The starting design is a 119-residue nanobody modelled against a helical face of FlgN, a flagellar biosynthesis protein from Micrococcaceae. All structures and binding effects described here are computed, and none has been measured.

Target sequence: MGPMGAGDLSAALWQERRQLELLLFRLETQRLHVLAGNVQWLSFTASEVESVLDRLRFEALARGVESAAVAAEWGLPAQATLNELAAGAPPGAWAEVLQDHLDGLRALLRQLNDAALANEDTLRNLSRPVASGAAAGTRNGDAAATLPADTAGTLDQLTTAGNIERALALVRRTAQPLLEQFLGGNRG

Starting nanobody: QVQLVESGGGVVQPGRSLRLSCAASGFTVSKSDLGWYRQAPGKQRELVAYIWSGDSSARYADSVKGRFTISRDNSKNTMYLQMNSLKPEDTAVYYCARLDLEGARVDYWGQGTQVTVSS

Residues are numbered sequentially along each chain, without an antibody numbering scheme. In the binder's CDR2, Tyr50 lies against target Arg57, Phe58 and Leu61, Trp52 meets target Arg57, and Arg59 rests on target Phe58 and forms a salt bridge with target Asp54. In CDR3, Leu99 touches target Leu61, Leu101 spans target Arg57 and Leu61, and Ala104 sits on target Ala60.

The framework also takes part. Its Leu47 covers target Phe58, Leu61 and Ala62, its Ala61 meets target Phe58, its Tyr37 and Trp109 share target Val65, and its Asp62 pairs with target Arg55. Each trial edits the reference, meaning the best design so far, and is judged against it.

After Ala104→Gly, the first trial, the binder is predicted to lose affinity relative to the reference. This CDR3 alanine rests its methyl group on target Ala60. Glycine removes the methyl and makes the backbone more flexible, and either could be costly, though the variant has no reliable pose in which to check. The edit is dropped.

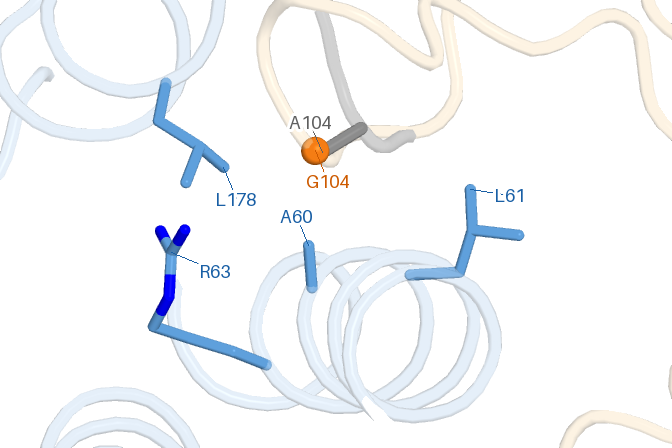
Ala104→Gly beside target Ala60, Leu61, Arg63 and Leu178, with the old side chain in gray, the new in orange and target residues in blue. Throughout, dashed lines are the polar contacts of just the one model drawn; only those that persist from model to model count as bonds in the text.

If Tyr50→Asp/Glu102→Met is made, predicted binding is far poorer. Binder Tyr50 covers target Arg57, Phe58 and Leu61, whereas Glu102 in CDR3 only grazes target Gln181. The variant cannot be placed with confidence. A short, charged aspartate facing hydrophobic residues is a plausible liability, but the trial does not separate the edits, and neither is kept.

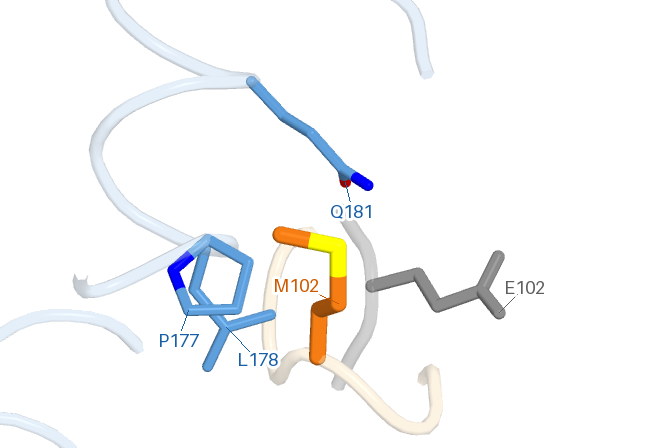
Glu102→Met laid onto the earlier design's pose, near target Pro177, Leu178 and Gln181.

With Glu102→Asp/Ala104→Gly installed, the nanobody is modelled as an inferior binder. Aspartate keeps the negative charge but shortens the side chain that brushes target Gln181, while glycine again removes the methyl facing target Ala60. The new contacts are uncertain. Since glycine alone also loses ground, the shorter acid evidently offers no rescue, and the reference stands.

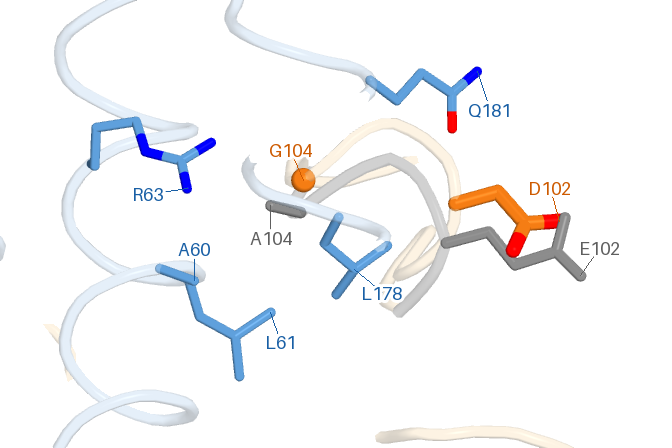
Glu102→Asp/Ala104→Gly with target Ala60, Leu61, Arg63, Leu178 and Gln181.

For binding to the target, Tyr50→Asn/Leu99→Val is computed to be detrimental. Both original residues touch target Leu61, one from CDR2 and one from CDR3. Both replacements are smaller, and asparagine is polar, so they may leave this hydrophobic patch poorly covered. No dependable pose confirms that reading, and the pair is set aside.

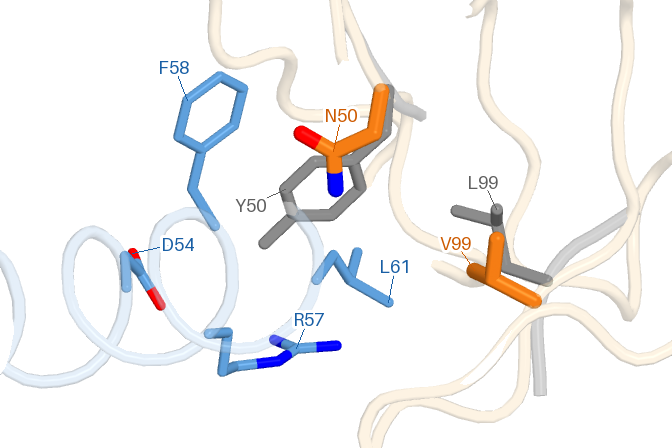
Tyr50→Asn/Leu99→Val with target Asp54, Arg57, Phe58 and Leu61.

Leu101→Trp is expected to weaken the complex. The CDR3 leucine fits against target Arg57 and Leu61, while the tryptophan variant settles into no clear pose. Extra hydrophobic surface helps only where there is room for it, and the rigid indole may be too bulky here. Leucine stays.

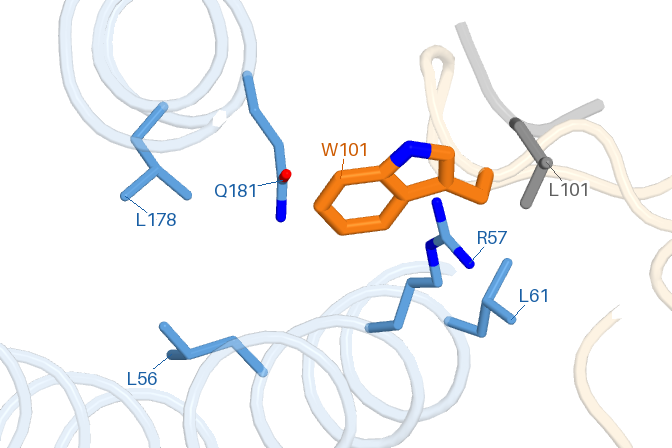
Leu101→Trp among target Leu56, Arg57, Leu61, Leu178 and Gln181.

After Leu101→Trp/Glu102→Ile, the binder shows a large predicted loss in affinity. The tryptophan again replaces a leucine that meets target Arg57 and Leu61, and isoleucine replaces an acid at the rim, near target Gln181. The loss exceeds that of tryptophan alone, suggesting that isoleucine adds a cost in this setting. Without a trustworthy pose its cause is unclear, and both edits are discarded.

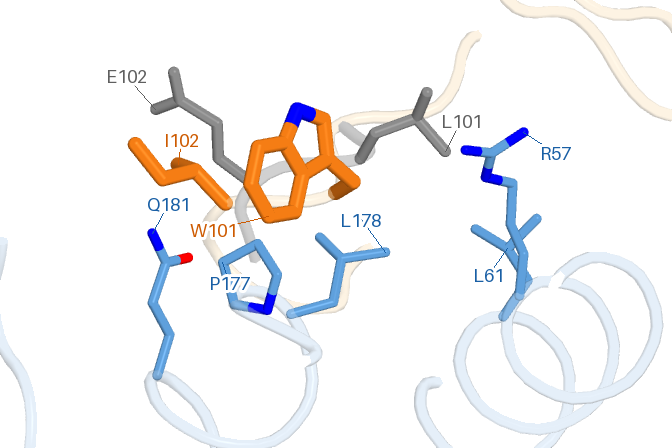
Leu101→Trp/Glu102→Ile laid onto the earlier design's pose, with target Arg57, Leu61, Pro177, Leu178 and Gln181.

If Tyr50→Glu/Gly103→Tyr is made, binding is expected to be much poorer. Glutamate substitutes a charge for the ring lying on target Arg57, Phe58 and Leu61. Binder Gly103 has no stable target contact, but a bulky replacement could reshape CDR3. Either edit might be responsible, as the variant's placement is unresolved, and the starting design remains the reference.

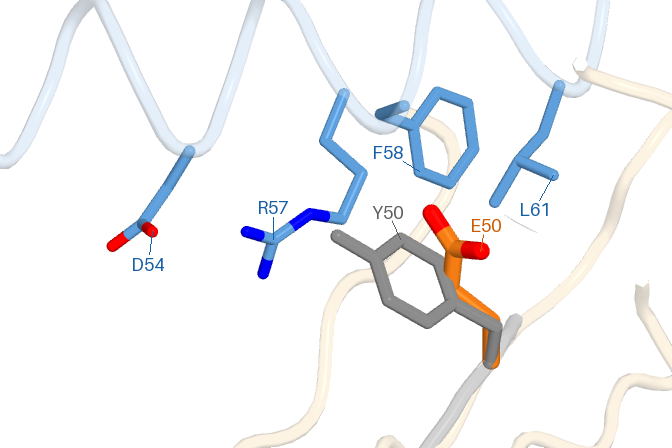
Tyr50→Glu laid onto the earlier design's pose, facing target Asp54, Arg57, Phe58 and Leu61.

With Ser57→Arg/Arg59→Lys installed, the nanobody is predicted to be a superior binder. In CDR2, Lys59 preserves the packing against target Asp54 and Phe58 and the salt bridge to that aspartate. Binder Ser57 has no consistent partner, and the arginine replacing it comes near target Arg173, a like charge. These contacts do not explain the gain, and neither edit can claim it alone. Both enter the new reference.

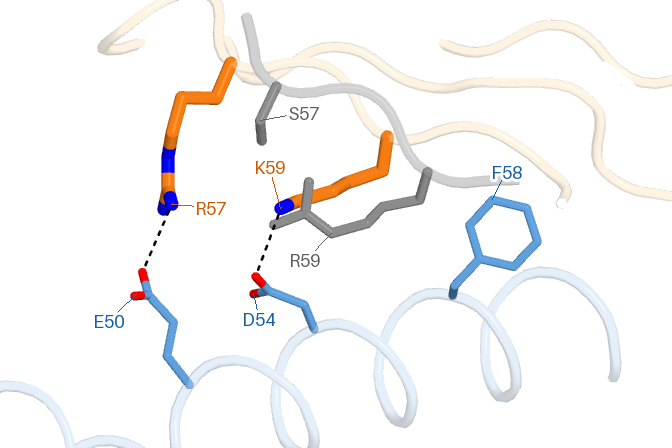
Ser57→Arg/Arg59→Lys with target Glu50, Asp54 and Phe58.

For predicted binding, Tyr50→Phe is strongly detrimental. Phenylalanine keeps the ring that meets target Arg57, Phe58 and Leu61 and lacks only the hydroxyl, yet no convincing pose emerges. The hydroxyl therefore seems to matter on this ring, although the tyrosine's packing contacts do not reveal why. Even a conservative edit can be costly, and this one is rejected.

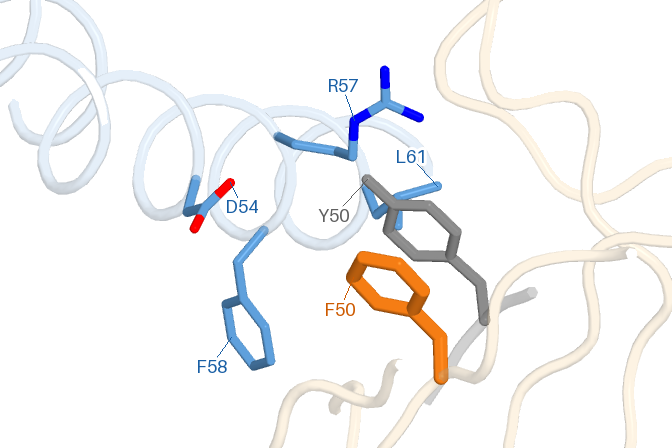
Tyr50→Phe with target Asp54, Arg57, Phe58 and Leu61.

Leu99→Ile/Ala104→Val is expected to weaken the complex greatly. In the reference, binder Leu99 touches target Leu61, and binder Ala104 touches target Ala60 and Gln181. Both replacements branch next to the backbone, which may crowd these contacts or strain CDR3. That remains an inference because the variant has no reliable pose, and neither edit is carried forward.

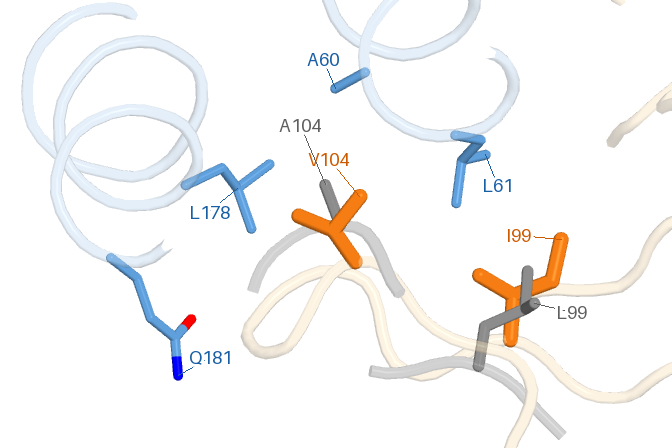
Leu99→Ile/Ala104→Val with target Ala60, Leu61, Leu178 and Gln181.

After Trp52→Glu, the binder shows a large gain in predicted affinity. In the current reference, the CDR2 tryptophan only skims target Arg57, whereas glutamate forms a salt bridge with it. The likely benefit comes from exchanging a large, underused ring for a complementary charge. Because the edit is made alone, the gain can be assigned to it, and Glu52 joins the reference.

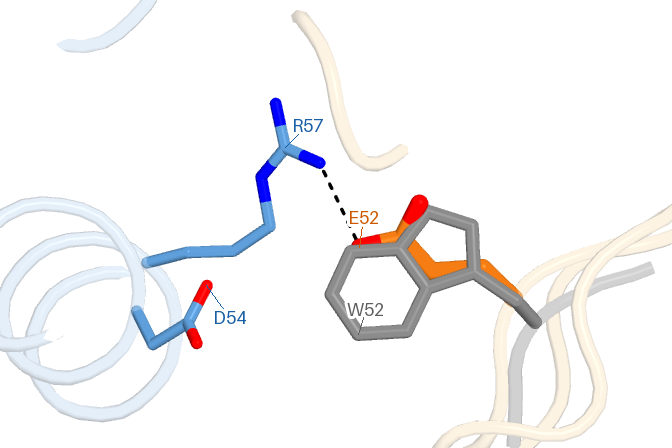
Trp52→Glu with target Asp54 and Arg57.

If Leu101→Val/Gly103→Arg is made, modelled binding is better. The smaller valine retains leucine's contacts with target Arg57 and Leu61, and arginine lightly brushes target Gln181, where glycine has no lasting contact. Binder Glu52 also now packs against target Arg57. A subtle improvement in fit around that arginine may contribute, but the two CDR3 edits cannot be weighed separately. Both are carried forward.

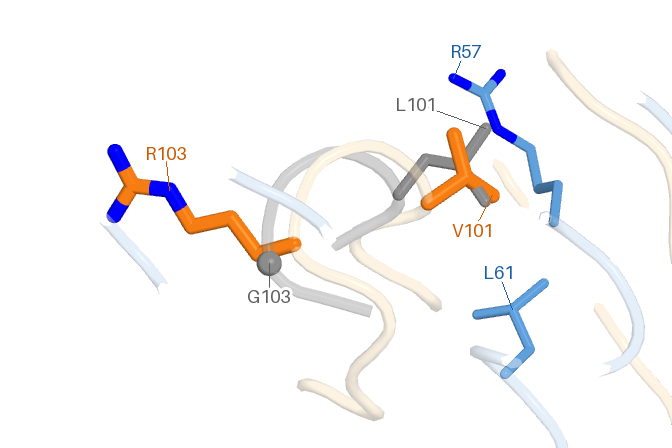
Leu101→Val/Gly103→Arg with target Arg57 and Leu61.

With Leu99→Met installed, the nanobody is computed to be a far inferior binder. Methionine still touches target Leu61, and binder Arg57 is no longer close to the like charge of target Arg173, so the contacts do not account for the loss. Leucine's particular shape may suit this spot better than a flexible, unbranched chain. The reference keeps Leu99.

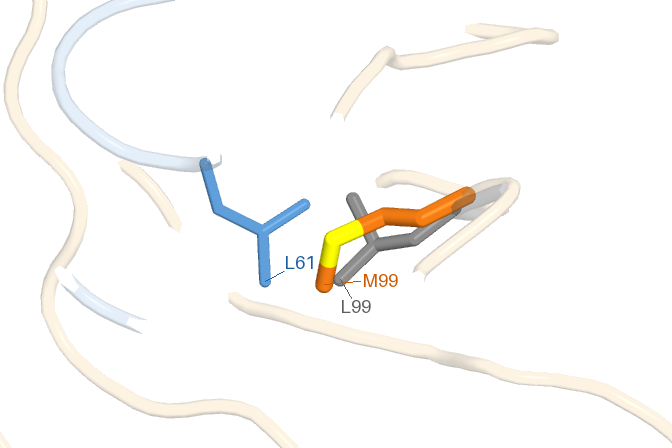
Leu99→Met beside target Leu61.

For binding to the target, Tyr50→Met is predicted to be detrimental. Methionine holds on to target Phe58 and Leu61 but loses target Arg57. Elsewhere, binder Asp55 approaches the like-charged target Asp54, binder Lys59 gains contact with target Phe58, and binder Arg57 leaves the vicinity of target Arg173. Amid these mixed changes, methionine appears to reproduce only part of tyrosine's role, and it is not kept.

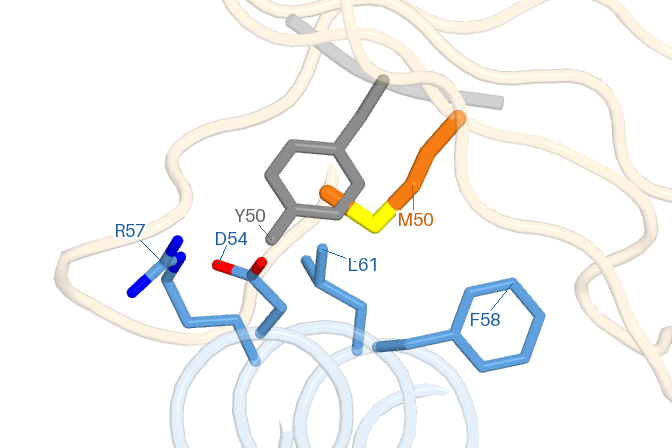
Tyr50→Met with target Asp54, Arg57, Phe58 and Leu61.

Tyr50→Arg/Val106→Asp is expected to weaken the complex severely. Arginine would bring a positive charge to where tyrosine lies against target Arg57, Phe58 and Leu61. Binder Val106 makes no steady contact with the target, though an aspartate there could disturb CDR3. The pose is too uncertain to distinguish these possibilities, and the reference is unchanged.

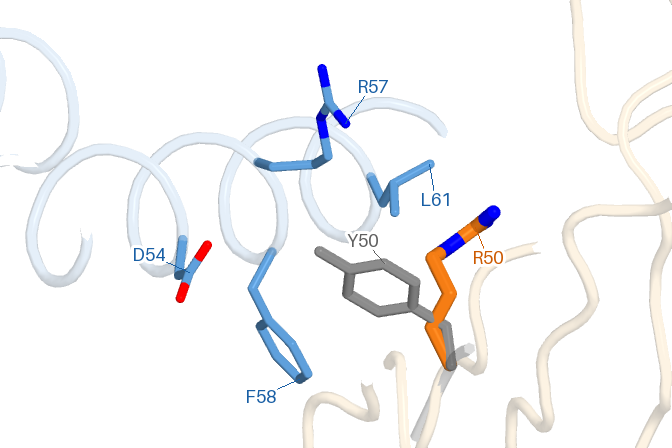
Tyr50→Arg laid onto the earlier design's pose, with target Asp54, Arg57, Phe58 and Leu61.

The best design overall carries Trp52→Glu/Ser57→Arg/Arg59→Lys/Leu101→Val/Gly103→Arg and is predicted to bind far better than the start.

Final nanobody: QVQLVESGGGVVQPGRSLRLSCAASGFTVSKSDLGWYRQAPGKQRELVAYIESGDSRAKYADSVKGRFTISRDNSKNTMYLQMNSLKPEDTAVYYCARLDVERARVDYWGQGTQVTVSS

In its confidently modelled interface, binder Arg57 forms salt bridges with target Glu50 and Asp54 while remaining near target Arg173, and binder Lys59 simply packs against target Asp54. Binder Tyr37 makes a hydrogen bond to the backbone of target Leu61. In CDR3, Arg105 touches target Gln79, and Glu102 lies near the like charge of target Glu180.

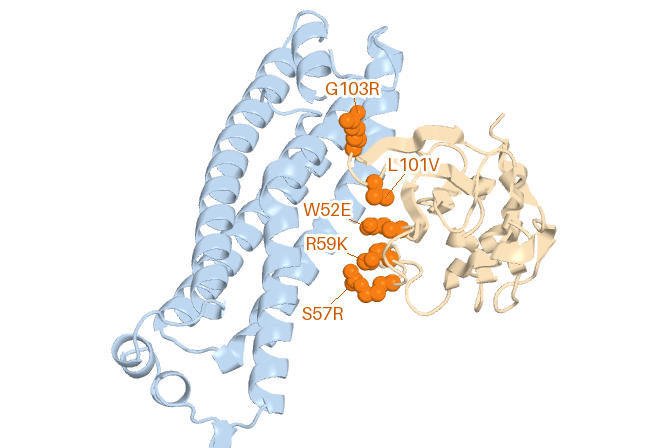
The final complex, with the target in pale blue, the binder in pale orange and side chains that differ from the start as orange spheres.

Against this target, the predictions favor a closely fitted hydrophobic center bordered by complementary charges. Binder Tyr50 and Leu99 are best left in place, since every variant that replaces either fares worse. Together with framework Tyr37, Leu47, Ala61 and Trp109, which are never varied, they cover target Phe58, Leu61 and Val65. At the border, the clearest preference is for glutamate at binder position 52 to pair with target Arg57. Binder Arg57 and Lys59 are favored as a pair near target Glu50 and Asp54. CDR3 does best with alanine at 104 and a modest aliphatic residue at 101, particularly valine accompanied by Arg103. The changes to avoid in the binder are tryptophan at 101, glycine at 104, and even seemingly mild substitutions at 50 and 99.